Engineer: Which surface of the target does this nanobody cover?

Analyst: It lies across two helices and nearby loops of an actinomycete polyphosphate glucokinase. Every structure and outcome here is a computed prediction, with no laboratory measurement behind it.

Engineer: The target sequence is MSPPALPRTLVVDSGGTGIKALVLDAHGRMITPRRRVATPYPCPTSVFLETVRSLAEPLGEYERASIGVPGVLRHGRVVHTPHFVTVAGPFTPADPQLVEQWRGFDVAAALSLVLGVPVRAVNDAEMAGCSVIAGRGFEVVITLGTGFGFAMFDGGHLLPKVEMSAHVFQKGETYDQRLGNVTRARIGRERWNARMVEAIDGLRRVFFWDHLYVGGGNARHLRVDLGPDVTTVPNIAGLLGGAALWREELEGHVGAGAP

The starting binder is EVQLVESGGGLVQPGGSLRLSCAASGVTFSIISVGWFRQAPGKGREFVATHKVYRGTERTNYADSVKGRFTISRDNAGNSVYLQMNSLRAEDTAVYYCLFAISTSVRTPIFDVYWGQGTQVTVSS

The predicted pose of the binder on its target:
């Protein structure tokens, strides 16, 4: 018997506006270009599964998969997802029938069956975080993009997801509302940086992390020293963390997918 | 209504064998994939084996931890799937679930996934 080949990972980043996929080698390098489709609405779980299957079909061979899902997952099962349960996409009303269908949906197991490989499923900020953490102590990851992503790791193990983006930050508005991309563009870099300093200082006083990583597309707009406990990671992306999601420290935290 | 019923679980000594069965009833349209997943105490549900037959493409995959010891098979006439488990180990102790992906209509690629109720396998010296 030949020794096992180093695994290729299908990585899926599912969002409220688009679903993206590519294949990484064992070292996290792209084997395929990225493919993208618009997120279907309405998006029942059956439509979601077929959308991912169809997106992945032309990407060739892989031995495992990783998927990032908006909202809160535990052990590969959806606790809350903000977009797929809406009538017409982000910022439209939730459909109660879709909310009930998505509640408890075992994305990892269902997608494993559909793709025919083991699957690990987490929130998109958690997947991105897997590529940057050192795996020691209490590490927090913030991703700055459309919204405010948040992930926590202890000793390299994923902690339960906290939806910090939805918590009130300032003036009756949430972290998403005060710090998201739309607001950054509207208020400008200087004022946005001042808010980021306030947010990080406030969170430091709650979480007492050993280290904080700040990444995502809008991290490039940070122009302030956030302290010696903070590393800016400008090239962090959910898709590129997908191979790292398969580390042994994450087994049992991320749903179906034993190697 | 589609229903999946697992059977064949039980208590077995290390090195022993078990054969799990899963029978599907109420299937109106095509079964495109079948699989076995397991959940050990304190862990998430993990992939064991899948068998996918869709549009002439057939693929069987196993978790590395069971490769060479477990065999998935299917009886299309009876809408049943099986898992032959040989050389069982203590770490194989889990509730085993069968899953079926079944199309929602004759002509669409849209499908739903159905879970069984689970059957306990205990490997103990």
């Amino acid at each position: 018997m030949s020794p096992p080949a180093l695994p290729r990972t299908l990585v899926v980043d599912s969002g409220g506006t688009g679903i993206k996929a590519l294949v990484l080698d064992a070292h996290g390098r792209m084997i395929t270009p990225r493919r993208r489709v618009a997120t279907p609405y309405p998006c029942p779980t059956s439509v979601f599964l077929e959308t991912v299957r169809s997106l992945a079909e032309p990407l060739g061979e892989y031995e495992r998969a990783s998927i990032g899902v908006p909202g809160v997952l535990r052990h590969g099962r959806v606790v809350h997802t903000p977009h797929f349960v809406t009538v017409a996409g982000p910022f439209t009303p939730a459909d109660p029938q879709l909310v009930e269908q998505w509640r408890g949906f075992d994305v990892a197991a269902a997608l494993s069956l559909v793709l025919g490989v083991p699957v690990r499923a987490v929130n998109d900020a958690e997947m991105a975080g897997c590529s940057v953490i050192a795996g020691r102590g209490f590490e927090v990851v913030i991703t700055l993009g459309t919204g405010f992503g948040f992930a926590m790791f202890d000793g390299g193990h994923l902690l339960p997801k906290v939806e910090m983006s939805a918590h009130v930050f300032q003036k009756g508005e949430t972290y998403d509302q005060r710090l998201g991309n739309v607001t950054r563009a509207r208020i400008g870099r200087e004022r946005w940086n001042a808010r980021m300093v306030e947010a990080i200082d406030g969170l430091r006083r709650v979480f007492f992390w050993d280290h904080l990583y700040v990444g995502g597309g809008n991290a490039r707009h940070l122009r302030v020293d956030l302290g010696p406990d903070v590393t800016t990671v400008p090239n962090i992306a959910g898709l590129l963390g997908g191979a790292a999601l398969w580390r042994e420290e994450l087994e049992g935290h991320v749903g179906a997918g034993a190697p | 209504e589609v229903q999946l019923v697992e059977s064949g679980g039980g208590l077995v000594q290390p090195g022993g064998s078990l054969r799990l069965s899963c029978a599907a009833s109420g299937v109106t349209f095509s079964i495109i994939s079948v699989g076995w997943f397991r959940q050990a105490p304190g862990k998430g549900r993990e992939f064991v084996a899948t068998h996918k037959v869709y549009r002439g493409t057939e693929r069987t995959n196993y978790a590395d931890s069971v490769k060479g010891r477990f065999t998935i098979s299917r009886d299309n006439a009876g809408n049943s799937v099986y898992l032959q488990m040989n050389s069982l180990r203590a770490e194989d102790t889990a509730v085993y679930y069968c899953l079926f992906a079944i199309s929602t209509s004759v002509r669409t690629p849209i499908f739903d996934v159905y879970w069984g109720q689970g059957t306990q396998v205990t490997v103990s010296s």

Both are numbered sequentially, without an antibody numbering scheme. How would tryptophan in place of Leu99 and tyrosine in place of Phe111, both in CDR3, change the binder's engagement?

Analyst: They greatly weaken predicted engagement, so the start remains our reference. Leu99 rests on the target's Ala109 and Leu113, and Phe111 on its Leu49, Glu50 and Val114. The variant has no reliable pose, so crowding by either larger side chain is only a guess.

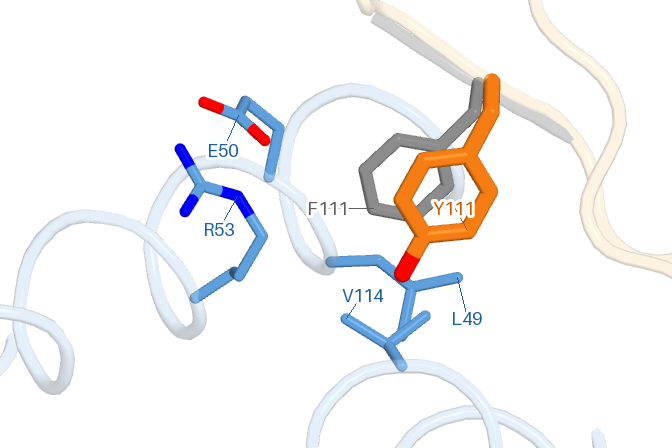
Tyrosine in place of Phe111, overlaid on the earlier pose near target Leu49, Glu50, Arg53 and Val114, with the old side chain gray, the new orange and the target blue. Each close-up shows one of several predicted models, with close polar atoms joined by dashes; the text goes by what most predictions agree on, which may be fewer bonds.

Engineer: With isoleucine in place of Ser33 in CDR1 and methionine in place of Val113 in CDR3, what would you anticipate?

Analyst: A steep decline in predicted binding. Ser33 hydrogen-bonds to the backbone of target Leu113, which isoleucine's side chain cannot do. The binder's Val113 sits against target Ala110 and Leu113, where methionine may be too long. No dependable pose emerges, and either could be responsible.

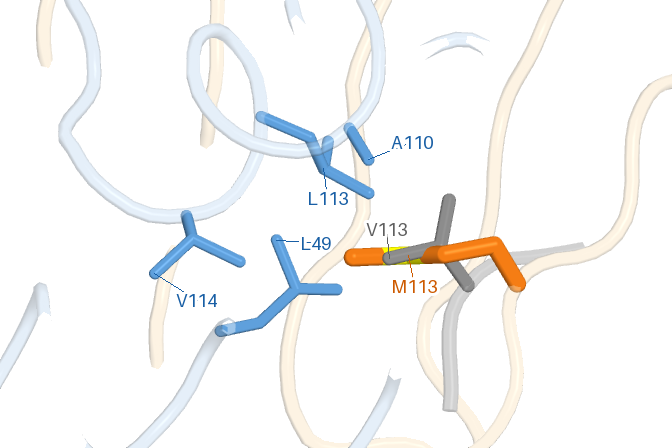
Methionine in place of binder Val113, near target Leu49, Ala110, Leu113 and Val114.

Engineer: Tell me what threonine in place of Ile110, in CDR3, does to affinity.

Analyst: It raises predicted affinity, and this variant becomes the reference. Isoleucine touches only target Ser46, while threonine also reaches Val47 and Glu50. A smaller side chain with a hydroxyl plausibly suits this partly polar spot.

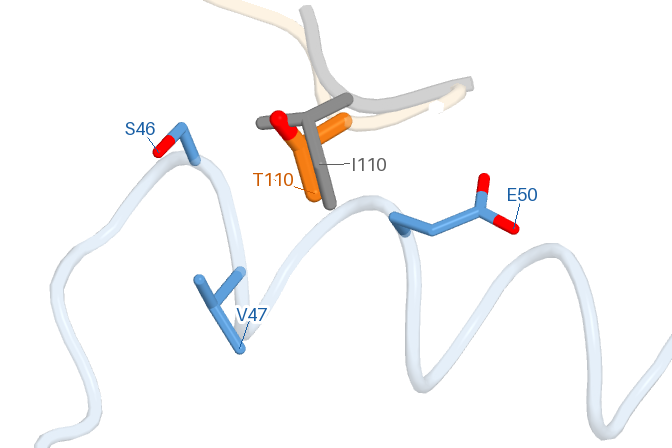
Threonine in place of Ile110, beside target Ser46, Val47 and Glu50.

Engineer: How would valine in place of Ile31 in CDR1, with isoleucine in place of Thr110, affect engagement?

Analyst: They weaken it in the prediction, so Thr110 stays. Neither residue at 31 makes lasting contact. Isoleucine at 110 keeps target Ser46 and Glu50 but loses Val47, and the previous variant makes this reversal the likelier cause.

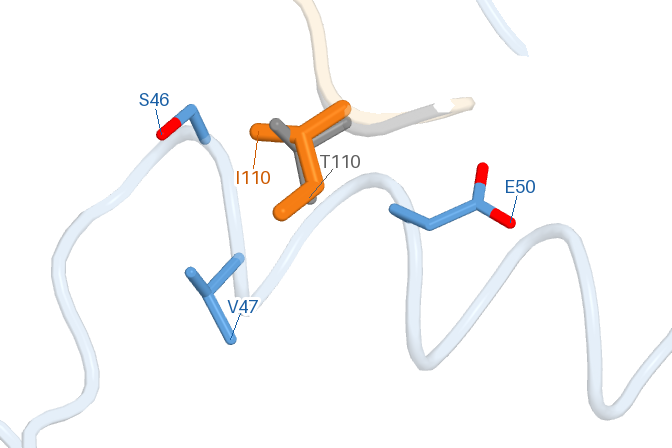
Isoleucine in place of Thr110, beside target Ser46, Val47 and Glu50.

Engineer: What would you expect from leucine in place of Tyr54 in CDR2, plus serine in place of Thr110?

Analyst: Essentially no change in predicted binding, and the reference stands. Leucine gives up tyrosine's contact with target Arg53, and serine keeps Ser46 and Val47 but not Glu50. The binder's Lys52 also loses its hydrogen bond to the backbone of target Val114. The contacts don't explain why these losses cost so little.

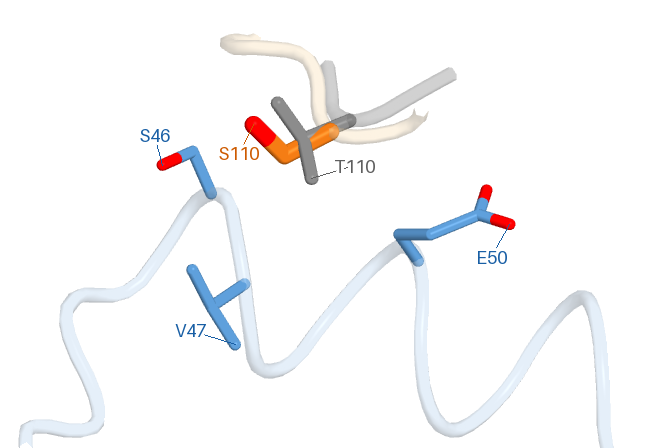
Serine in place of Thr110, beside target Ser46, Val47 and Glu50.

Engineer: What do tryptophan in place of Ser33 and glutamate in place of Lys52, in CDR2, do to affinity?

Analyst: They sharply lower predicted affinity. The original residues hydrogen-bond to the backbone of target Leu113 and Val114, at a helix end. Tryptophan is far bulkier than serine, and glutamate cannot donate to a backbone carbonyl as lysine can. Without a credible pose, both remain suspects.

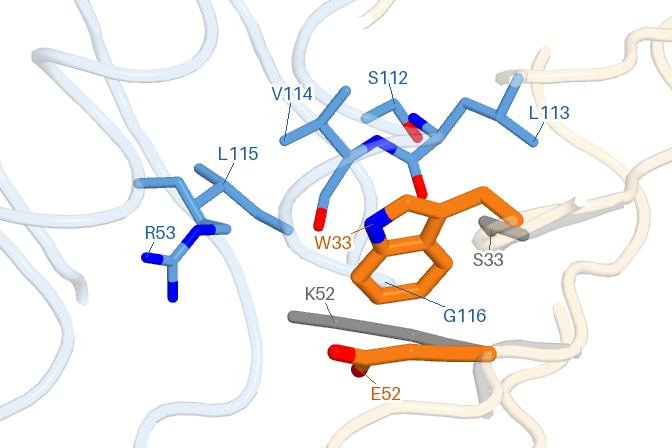
Tryptophan in place of Ser33 and glutamate in place of Lys52, overlaid on the earlier pose near target Leu113 and Val114.

Engineer: How would serine in place of Thr50, in CDR2, change engagement?

Analyst: It greatly weakens modelled engagement. Threonine leans on target Leu113 and hydrogen-bonds to the backbone of Gly116, whereas serine only grazes Gly116. A new contact between binder Phe111 and target Leu49 doesn't compensate. Threonine's methyl group probably provides packing and steadies the hydroxyl.

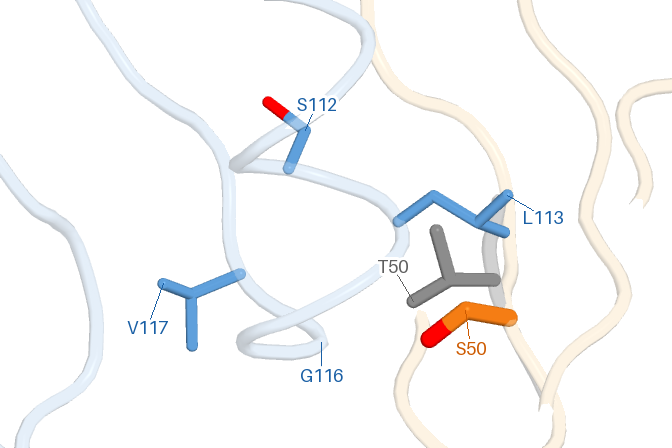
Serine in place of Thr50, near target Leu113 and Gly116.

Engineer: If you tried tryptophan in place of Arg59, in CDR2, what would you anticipate?

Analyst: Much the same predicted binding, so Arg59 stays. Arginine only brushes target Glu61 and Leu115, and tryptophan finds no stable partner, suggesting a peripheral position. Elsewhere, binder Asn61 leaves target Gly116, while binder Gln39, Tyr97 and Tyr54 gain contacts with target Ala258, Pro259 and Arg53, respectively.

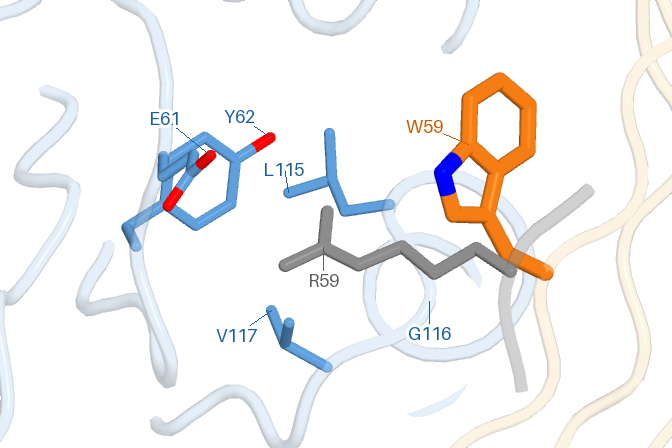
Tryptophan in place of Arg59, near target Glu61 and Leu115.

Engineer: Tell me what phenylalanine in place of Leu99 and methionine in place of Val113 do to affinity.

Analyst: They lower predicted affinity drastically, leaving no trustworthy pose. Both original residues press on target Leu113, and the valine on Ala110 too. Space against this helix may be tight, though neither substitution is tested alone.

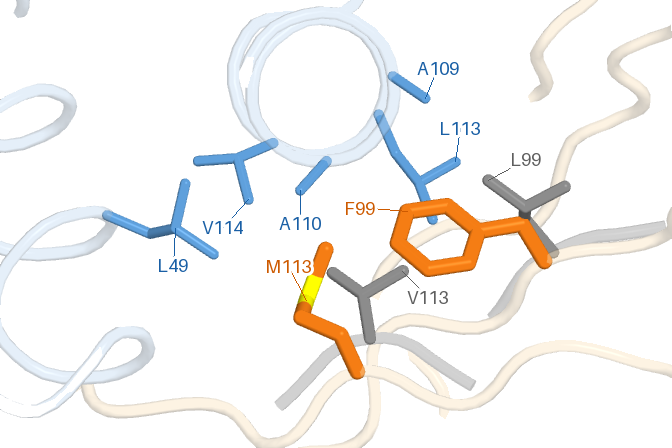
Phenylalanine in place of Leu99 and methionine in place of Val113, near target Ala109, Ala110 and Leu113.

Engineer: How would threonine in place of Val34 in CDR1 and leucine in place of Ala101 in CDR3 change engagement?

Analyst: They strengthen predicted engagement, giving a new reference. Alanine touches target Leu113, and leucine extends to Val114 as well, plausibly filling hydrophobic space. Position 34 loses a marginal contact with Leu113. Binder Thr50 shifts its packing from Leu113 to Gly116, while binder Ser33 and Phe37 stop packing against Leu113 and Ser112, respectively. The credit belongs to the pair.

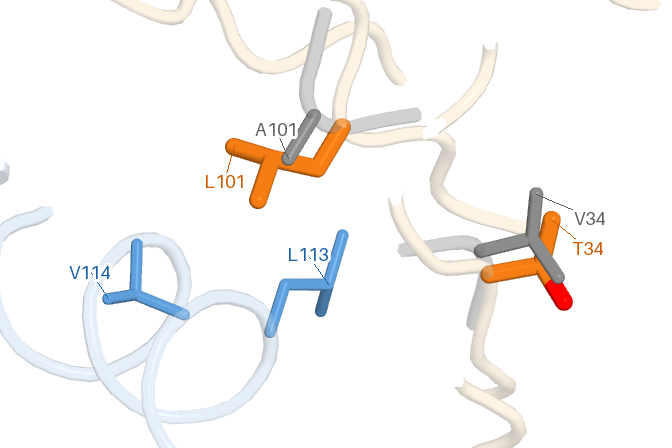
Leucine in place of Ala101 and threonine in place of Val34, near target Leu113 and Val114.

Engineer: What would you anticipate from valine in place of Ile31 and tyrosine in place of Ile32, both in CDR1?

Analyst: An improvement in predicted binding, and both are carried forward. Neither isoleucine holds onto the target, nor does the valine, but tyrosine reaches target Val114. Its ring may cover more of the hydrophobic patch, although valine could contribute indirectly.

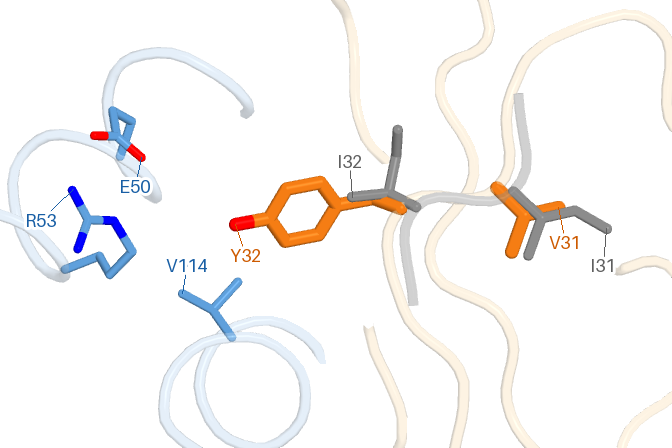
Tyrosine in place of Ile32 and valine in place of Ile31, with the old binder overlaid on the new pose, near target Glu50, Arg53 and Val114.

Engineer: What do isoleucine in place of Tyr32 and valine in place of Thr34 do to affinity?

Analyst: They lower predicted affinity, so the reference holds. Position 32 loses target Val114, and position 34 its faint touch on Leu113. Binder Thr50 and Asn61 also let go of target Gly116. That fits a useful role for tyrosine without isolating it.

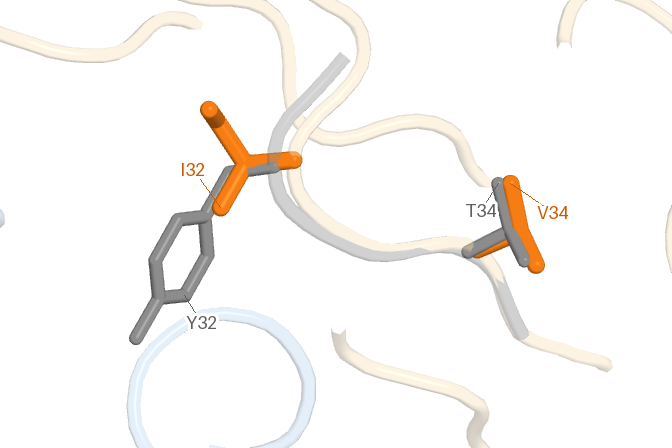
Isoleucine in place of Tyr32 and valine in place of Thr34, with the old binder overlaid on the new pose and no target residue near enough to draw.

Engineer: How would leucine in place of Phe111 change engagement?

Analyst: It leaves predicted engagement about the same, and Phe111 stays. Phenylalanine contacts target Ser46 and Leu49, with a backbone hydrogen bond to Thr45. Leucine moves that bond to Ser46 and lies against Leu49, Glu50, Arg53 and Val114. The binder's framework Arg45 gains a salt bridge with target Asp106. An aromatic ring seems dispensable here.

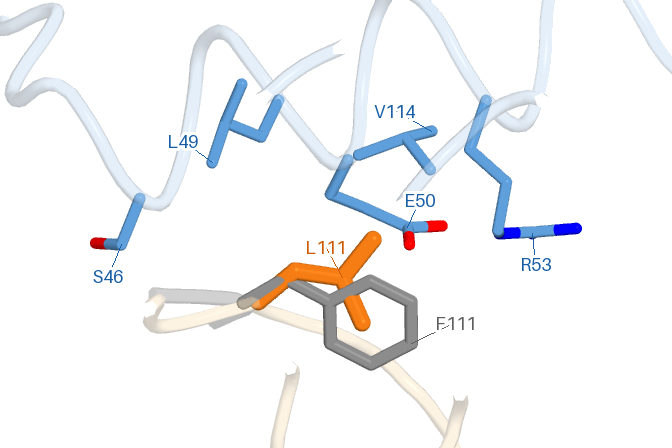
Leucine in place of Phe111, with the old binder overlaid on the new pose, near target Ser46, Leu49, Glu50, Arg53 and Val114.

Engineer: What would you expect from serine in place of Thr50 and arginine in place of Leu101?

Analyst: A large decline in predicted binding. The binder shifts, and position 101 leaves target Leu49, Ala110 and Leu113 for salt bridges with Asp201 and Asp225, near the like-charged Arg204. Position 50 abandons Leu113 and Gly116, and binder Tyr32, Ser33 and Phe111 lose contacts too. Charge probably suits the original patch poorly, but the serine is already costly alone.

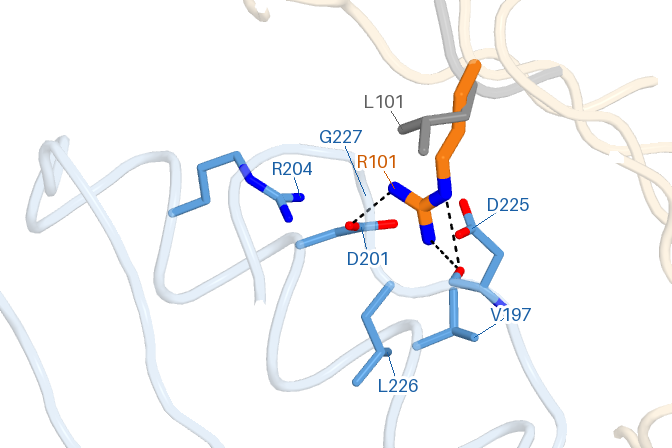
Arginine in place of Leu101, with the old binder overlaid on the new pose, near target Asp201, Arg204 and Asp225.

Engineer: Tell me what proline in place of Thr50 and arginine in place of Leu99 do to affinity.

Analyst: They lower predicted affinity severely, and no convincing pose remains. Both original residues lie against target Leu113, and Thr50 against Gly116 too. Proline could distort the binder's strand, and arginine would bring charge into a nonpolar contact. Either might be enough.

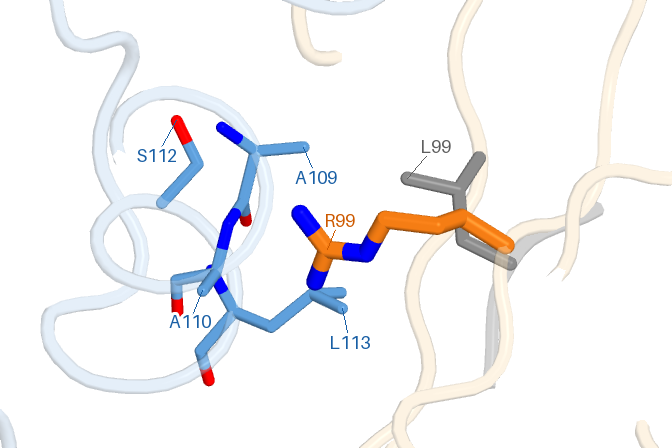
Arginine in place of Leu99, overlaid on the earlier pose near target Ala109, Ala110, Ser112 and Leu113.

Engineer: Which design is best overall?

Analyst: The one carrying Val31, Tyr32, Thr34, Leu101 and Thr110, predicted to bind far better than the start, with a confidently modelled interface: EVQLVESGGGLVQPGGSLRLSCAASGVTFSVYSTGWFRQAPGKGREFVATHKVYRGTERTNYADSVKGRFTISRDNAGNSVYLQMNSLRAEDTAVYYCLFLISTSVRTPTFDVYWGQGTQVTVSS

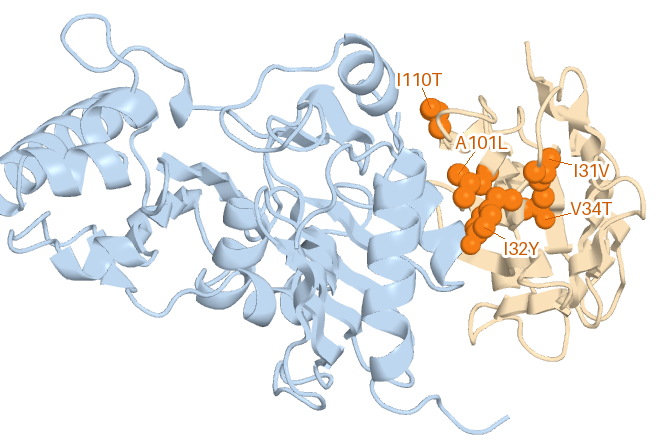
The final complex, with the target pale blue, the binder pale orange and side chains that differ from the start as orange spheres.

Engineer: So what does this target want from a binder?

Analyst: The predictions favor close nonpolar packing around its Leu113, Ala110, Val114 and Leu49. On the binder, that means leucines at 99 and 101, valine at 113, tyrosine at 32, and phenylalanine or leucine at 111. They also favor keeping Thr50, with its methyl group, and Ser33 and Lys52, which hydrogen-bond to the target backbone. Position 110 appears to suit a small hydroxyl side chain, and in the final model its threonine hydrogen-bonds to target Gln101. Framework Phe37, Phe47 and Trp115 extend the contact but are never varied.

They argue against serine at 50 and, less certainly because the substitutions come in pairs, extra bulk at binder positions 33, 99 and 113, arginine at 99 or 101, glutamate at 52 and proline at 50.